# Designing a minibinder for an archaeal HTH hxlR-type protein

The target is an HTH hxlR-type domain-containing protein from Archaea.

Target sequence: MVPHSHGNGVCNCPIETSMVHIGRKWSINILRDLFSGRKRFKDFLDANPKLSTKMLSARLKELERDRFIEKKVVSTTPLIAEYGLTQKGRALDRILYELSVFSINHCCDEVGRLTPAQKEKALSEVREMLGL

Starting binder sequence: DLTDEEIDIALEEGAYVYGGEDDDDPEGQRAFAAAIVLQMAAAPPETAERMRRRALEKFPGLSDEYLDSIAAELQ

Folding the sequences together gives this model.
Amino acid sequence: MVPHSHGNGVCNCPIETSMVHIGRKWSINILRDLFSGRKRFKDFLDANPKLSTKMLSARLKELERDRFIEKKVVSTTPLIAEYGLTQKGRALDRILYELSVFSINHCCDEVGRLTPAQKEKALSEVREMLGL
Amino acid sequence: DLTDEEIDIALEEGAYVYGGEDDDDPEGQRAFAAAIVLQMAAAPPETAERMRRRALEKFPGLSDEYLDSIAAELQ
Repeated sequence: MVPHSHGNGVCNCPIETSMVHIGRKWSINILRDLFSGRKRFKDFLDANPKLSTKMLSARLKELERDRFIEKKVVSTTPLIAEYGLTQKGRALDRILYELSVFSINHCCDEVGRLTPAQKEKALSEVREMLGL
Repeated sequence: DLTDEEIDIALEEGAYVYGGEDDDDPEGQRAFAAAIVLQMAAAPPETAERMRRRALEKFPGLSDEYLDSIAAELQ
């Protein structure tokens, strides 16, 4: 008898499920920028100099399809669209915070050597950006 | 007056917003083409020609003939 696909439906790894949505190159960078108040297509390009227009549009399309972001067309001639986090997108706030905790505490070669006071100041600024 | 970079950004964002890159979505491609034609009509002639050339270079599904047909319909 044909082996059944029901074996693949027991459960999915929650970490892998999350990474399907946020693990694409640039996805986390765009989400971070939205938390920081950026909302225009060019804002994301300016904040990420190595990000191409083609890659940005692909990531925005994916994030919108998966309902992490929404777009609002403000004008059509000229085209002015603004992008924002949905409630689902805002739920990533604690993940971004914990990424910052990890890098500040464990990636000193890349983020710089910080005193305990400097670490707390940096984390406080991250919490403020995220609305935590 | 728009720079070539600003034109490319506008074209790429427009393709995303209107769904103009979906080969299986002729209405989205039509909406994107209409947006290009309207923006060209609002621009100085030199800028409009640069917009047309760059759009045709970036989006193989567009042609001079197609944009002209859309322009005729929009009058």

All structures and binding outcomes here are predictions from modelled complexes, not measurements.

## Around the target's T76 and L79

Problem: The binder's Y18, in helix 1, rests against the target's L79. What does Y18F do?

Solution: Computed binding is about the same, so the parent, the best design so far, stays. F18 still meets L79, suggesting that this contact needs no hydroxyl. The salt bridge from binder E21 to target K54 disappears.

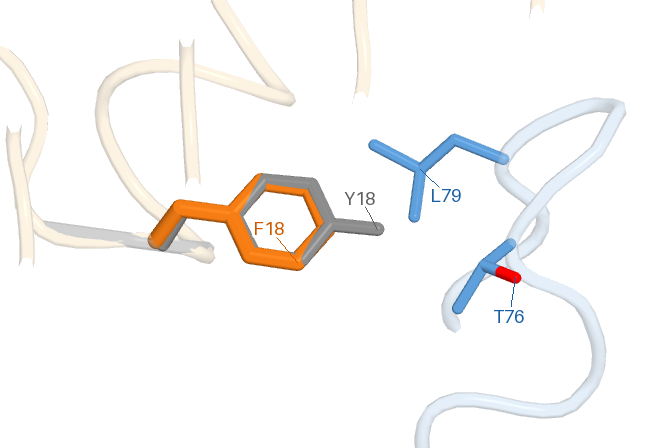
Y18F beside target T76 and L79, with the old side chain gray, the new one orange and target residues blue. Each close-up shows one of several predicted models, with close polar atoms joined by dashes; the text follows the consensus of the predictions, so the two can differ.

Problem: A35, in the binder's helix 2, has no lasting contact with the target. How does A35F fare?

Solution: The modelled interface improves, and this becomes the parent. F35 reaches target L79, and binder Q39 gains a hydrogen bond to the backbone of target T76. The ring probably covers hydrophobic surface that alanine is too short to reach.

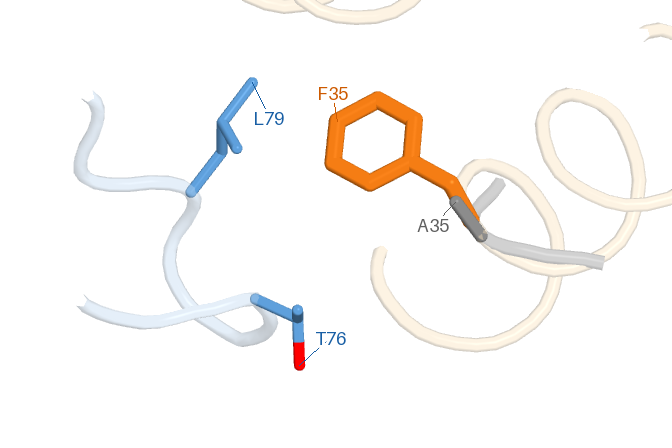
A35F near target T76 and L79.

## Helix 1 and its surroundings

Problem: Binder E12 lies against target T53, K54 and S57, hydrogen-bonding to S57. V17 touches target K71 and L79, D22 forms a salt bridge with target K61, and P44 is off the interface. What follows from E12M, V17I, D22S and P44D together?

Solution: Computed binding holds roughly level, and the parent stays. M12 keeps T53 and K54 but loses S57, I17 adds target V73, and S22 and D44 engage nothing. Binder Y16 loses its hydrogen bond to the backbone of target L60. Added hydrophobic contact may offset the missing polar bonds.

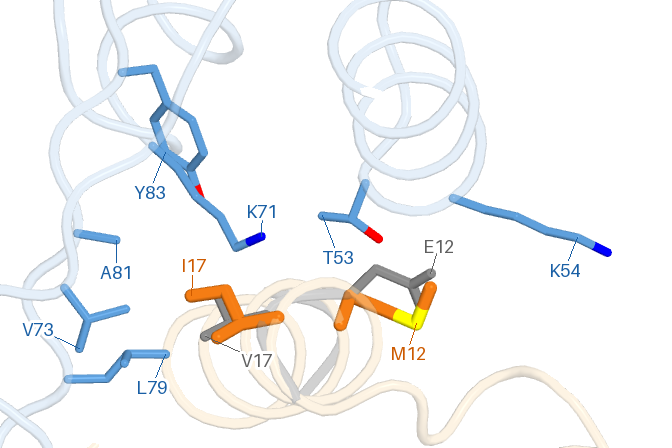
V17I and E12M among target T53, K54, K71, V73 and L79.

Problem: This trial combines E12N, E13K, F35L and L38H. In the parent, E12 contacts target T53, K54 and S57, while E13 touches target F41 and L79 and hydrogen-bonds to Y83. F35 meets L79, and L38 grazes target T77. What happens?

Solution: The variant is a far poorer predicted binder and is dropped. It cannot be placed reliably on the target, so its contacts are unknown. Replacing two acidic residues, one with lysine, may suit this lysine-rich surface badly, but the trial cannot single out a cause.

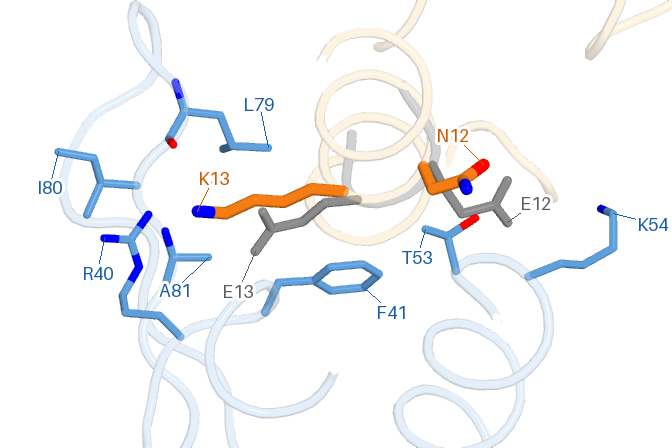
E12N and E13K, overlaid on the parent's pose, near target F41, T53, K54 and L79.

Problem: Binder T3, E6 and K58 make no sustained target contact, and Y18 now only brushes target T76 and L79. What is the effect of T3S, E6D, Y18F and K58R?

Solution: The modelled interaction gets stronger, and all four substitutions enter the parent. S3 remains free, D6 grazes target K42, and F18 settles against T76. R58, in helix 3, hydrogen-bonds to target T53 despite the nearby positive charge of K54. Binder I9 gains K42, while Q39 loses its bond to T76. The new contacts plausibly outweigh that loss, though no single substitution can take the credit.

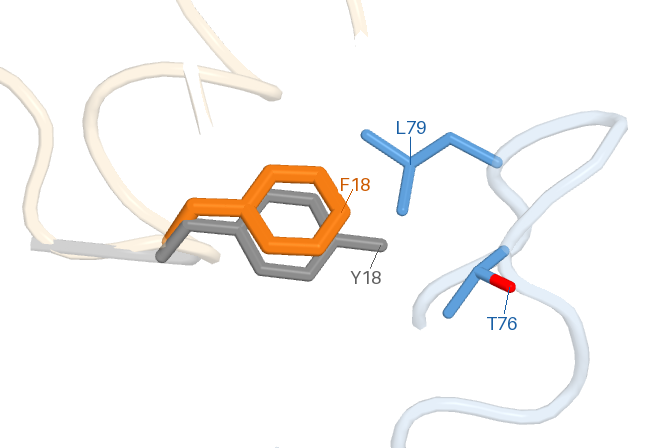
Y18F next to target T76 and L79.

Problem: The binder's F35 leans on target L79. How does F35I compare?

Solution: Computed binding goes down, so F35 stays. I35 touches target T76 instead of L79. Binder E12 and E21 lose their salt bridges to K54, and Y16 loses its bond to the L60 backbone. The shorter, branched side chain probably cannot cover L79 as the ring does.

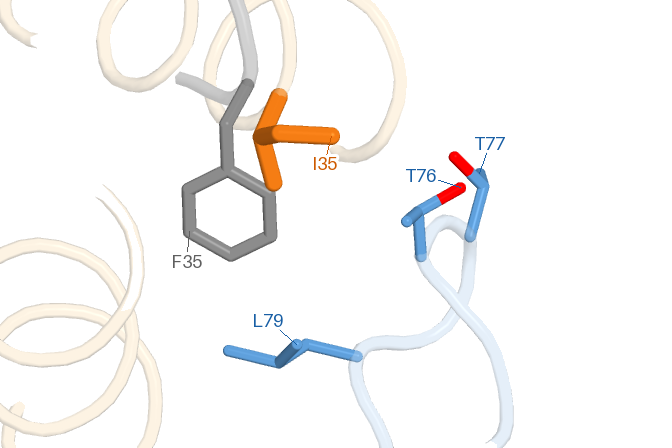
F35I with target T76, T77 and L79.

Problem: Binder E12 sits against target T53, K54 and S57, with a salt bridge to K54 and a hydrogen bond to S57. What does E12P do?

Solution: The modelled interface deteriorates sharply, and the substitution is discarded. No dependable binding arrangement emerges. Proline lacks the backbone NH needed for helical hydrogen bonding, so it probably distorts helix 1 where it meets the target.

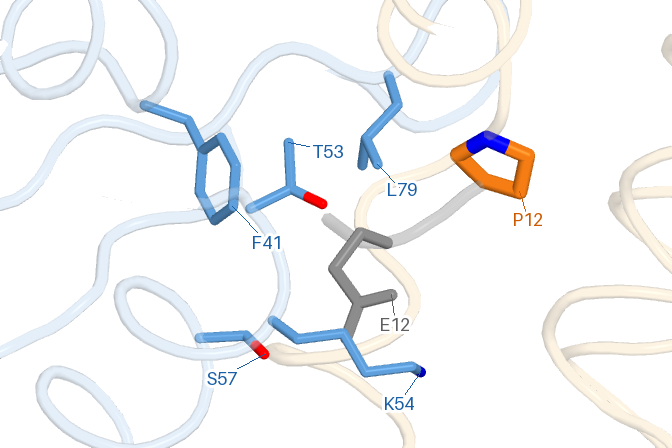
E12P, overlaid on the parent's pose, near target T53, K54 and S57.

Problem: I9, in the binder's helix 1, nestles against target F41, K42 and L45. What about I9L?

Solution: The variant is a poorer predicted binder, so I9 is retained. L9 touches the same residues, and binder R58 gains contact with K54. However, E12 no longer rests on S57, and both E12 and E21 lose their salt bridges to K54. Leucine's different branching may shift the helix.

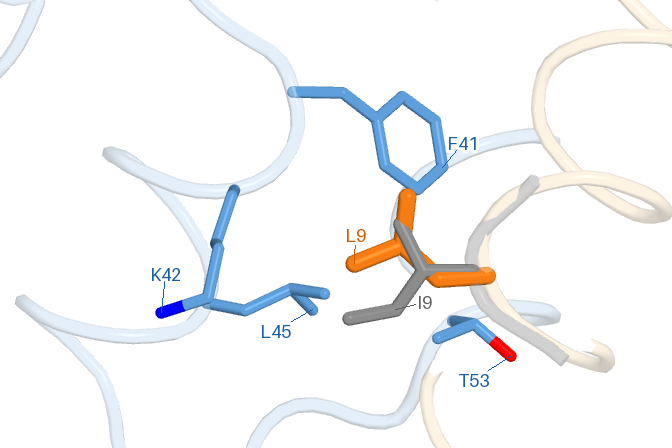
I9L facing target F41, K42 and L45.

Problem: Binder Y16 lies among target L60, K61, K71 and Y83, hydrogen-bonding to E64 and the L60 backbone. E12 contacts T53 and bonds to K54 and S57, G14 skims L79, and R58 hydrogen-bonds to T53. How do E12L, G14S, Y16F and R58Q fare together?

Solution: The modelled interaction gets much weaker, and the parent stands. F16 occupies the same site without the hydrogen bonds. L12 touches T53 and K54 with no polar bond, S14 still skims L79, and Q58 leaves the interface. Binder F18 loses T76, and E21 switches its salt bridge from K54 to K61. The missing polar bonds are a likely cause, but Y16's share is not isolated.

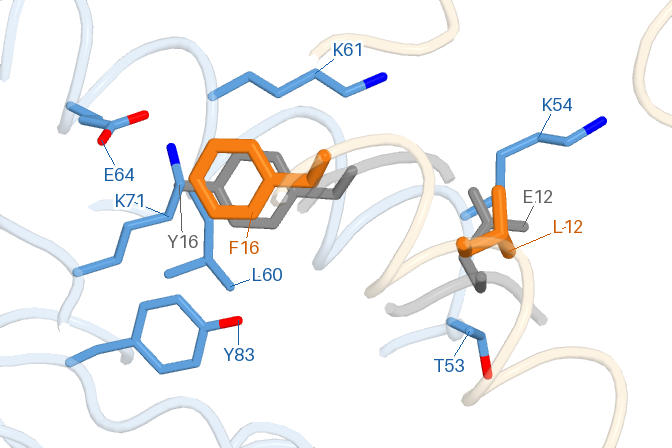
Y16F and E12L with target T53, K54, L60, K61, E64, K71 and Y83.

## Facing the target's F41, L79 and Y83

Problem: The binder's G14, in helix 1, makes only glancing contact with target L79. What does G14E do?

Solution: Computed binding goes down, and glycine stays. E14 presses against L79, while binder F35 gains T76 and R58 gains K54. Meanwhile I9 loses K42, F18 loses T76, and E12 loses its salt bridge. A larger, charged side chain beside hydrophobic L79 may push the helix out of position.

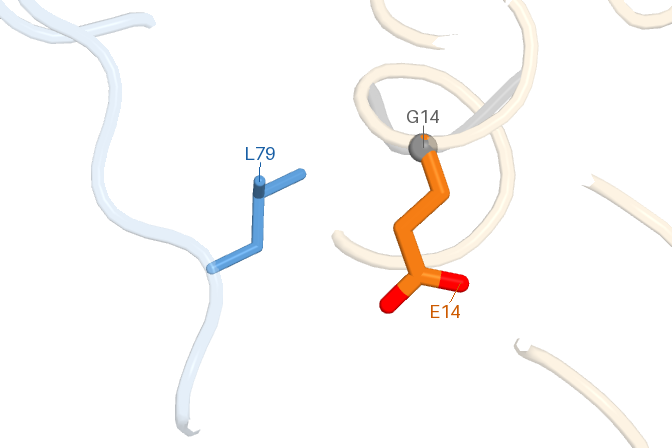
G14E beside target L79.

Problem: Binder E13 touches target F41 and L79 and hydrogen-bonds to Y83. What is the result of E13A?

Solution: The modelled interface deteriorates greatly, so E13 remains. The variant has no trustworthy placement on the target. Alanine can neither reach as far as glutamate nor accept a side-chain hydrogen bond from Y83, and either loss could matter.

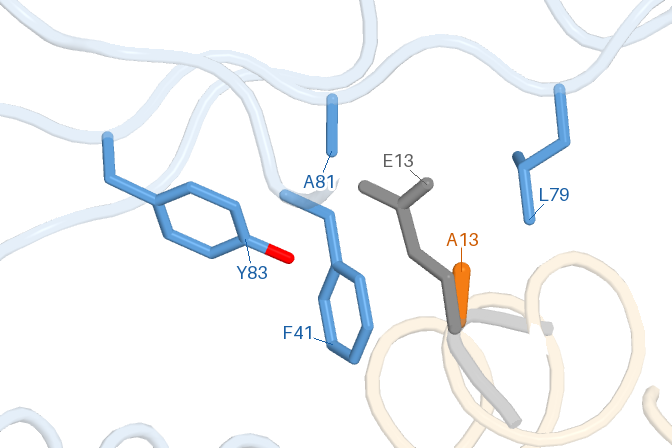
E13A near target F41, L79, A81 and Y83.

Problem: How does E13W fare in place of the same glutamate, with its contacts to F41, L79 and Y83?

Solution: It makes a far poorer predicted binder and is set aside. The complex is too uncertain to show new contacts. Tryptophan offers ample hydrophobic surface, but it may crowd the site and lacks the carboxylate that pairs with Y83.

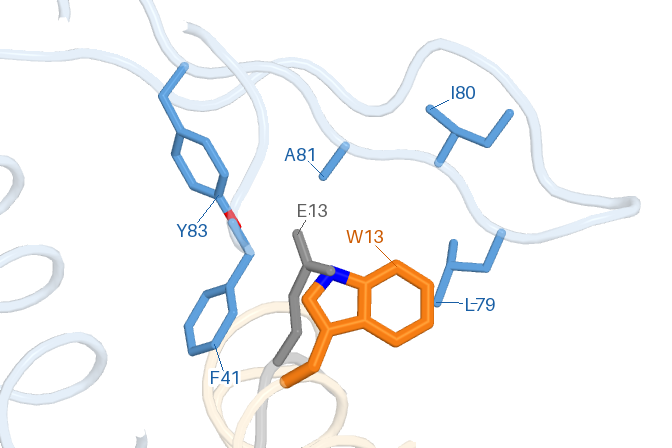
E13W among target F41, L79, I80, A81 and Y83.

Problem: What happens when E13K alone replaces the binder's partner for target F41, L79 and Y83?

Solution: Computed binding falls steeply, leaving the parent unchanged. Again the binder finds no reliable position. Lysine is long and flexible, but it reverses the charge and cannot accept the hydrogen bond. This substitution could by itself account for the earlier result with E12N, F35L and L38H.

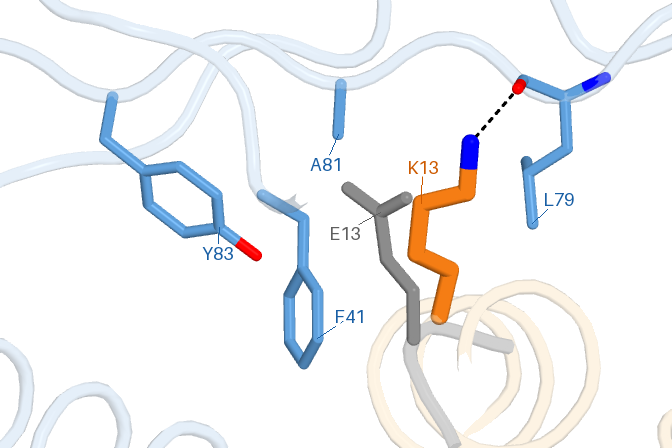
E13K with target F41, L79, A81 and Y83.

Problem: Binder E13 still lies by target F41 and L79, bonded to Y83. What does E13F do?

Solution: The modelled interaction gets far weaker, and glutamate is kept. No credible complex results. Small, aromatic and positive replacements all fare alike, suggesting that the site depends on glutamate's reach and hydrogen-bond acceptor.

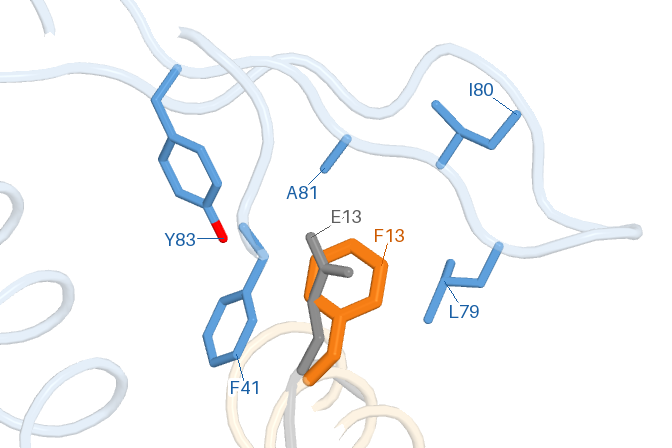
E13F near target F41, L79, I80, A81 and Y83.

## Near the target's T53 and beyond

Problem: Binder E12 rests on target T53, forms a salt bridge with K54 and hydrogen-bonds to S57. How does E12Y compare?

Solution: The modelled interface improves, and Y12 joins the parent. It lies against T53 and K54, with a backbone hydrogen bond to S57. Binder D8 gains contact with T53, while the E21 salt bridge to K54 and the R58 bond to T53 vanish. The broad ring probably covers T53 and lysine's hydrocarbon stem well enough to outweigh the lost polar bonds.

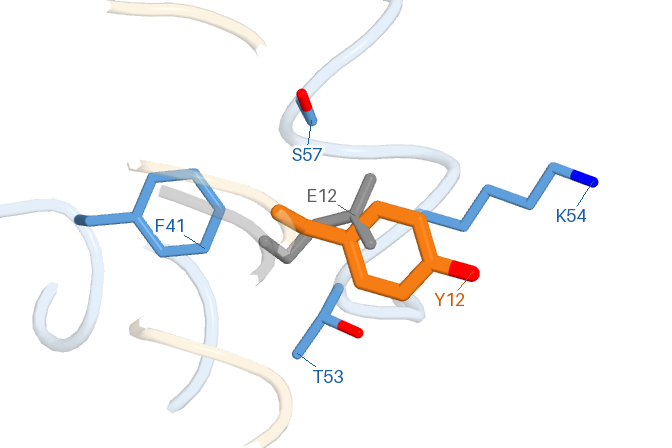
E12Y with target F41, T53, K54 and S57.

Problem: F59, in a binder loop, has no persistent contact with the target. What does F59Y do?

Solution: Computed binding goes down, so F59 stays. Y59 does not engage the target either, and the contacts leave the result unexplained.

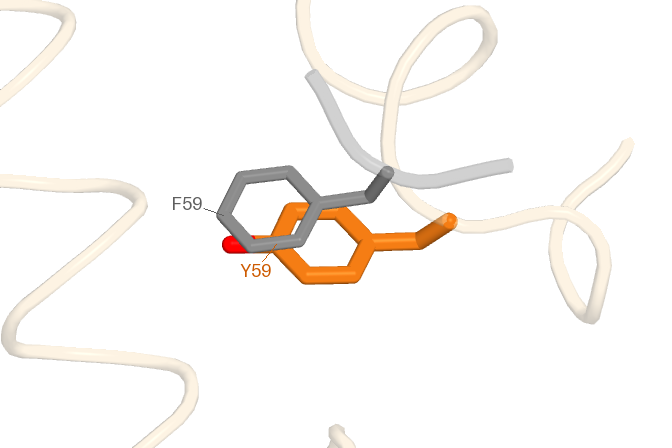
F59Y, with no target residue close enough to be drawn.

## What the target wants

The best design carries T3S, E6D, E12Y, Y18F, A35F and K58R. It is a far better predicted binder than the starting design, with a confidently modelled interface.

Final binder sequence: DLSDEDIDIALYEGAYVFGGEDDDDPEGQRAFAAFIVLQMAAAPPETAERMRRRALERFPGLSDEYLDSIAAELQ

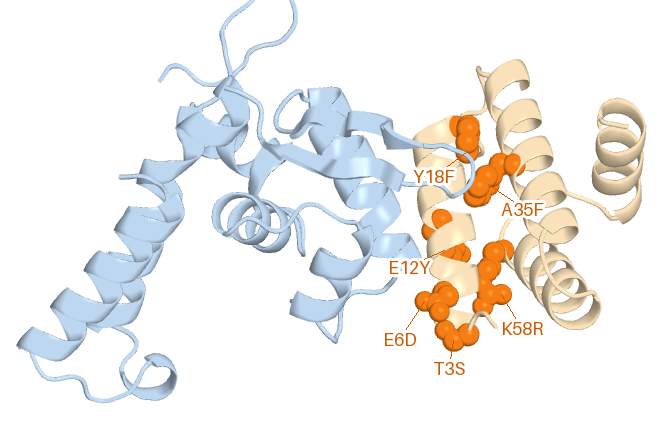
The final complex, with the target pale blue, the binder pale orange and side chains that differ from the start as orange spheres.

The predictions favor an interface carried by the binder's helix 1. Glutamate at 13, hydrogen-bonded to target Y83, appears essential among the residues tried. Isoleucine at 9 suits target F41, K42 and L45 better than leucine, and tyrosine at 12 suits T53 and K54 better than glutamate. Tyrosine at 16 supplies both a ring and hydrogen bonds around target L60 and E64, though it is never varied alone.

Hydrophobic side chains are favored around target L79 and T76: phenylalanine at 35 in helix 2, supported by V17 and an aromatic ring at 18. Binder D22 pairs with target K61, although one variant loses that bridge with little net change.

The predictions argue against replacing E13, putting proline at 12, crowding L79 with glutamate at 14, swapping F35 for isoleucine, or adding a hydroxyl to F59.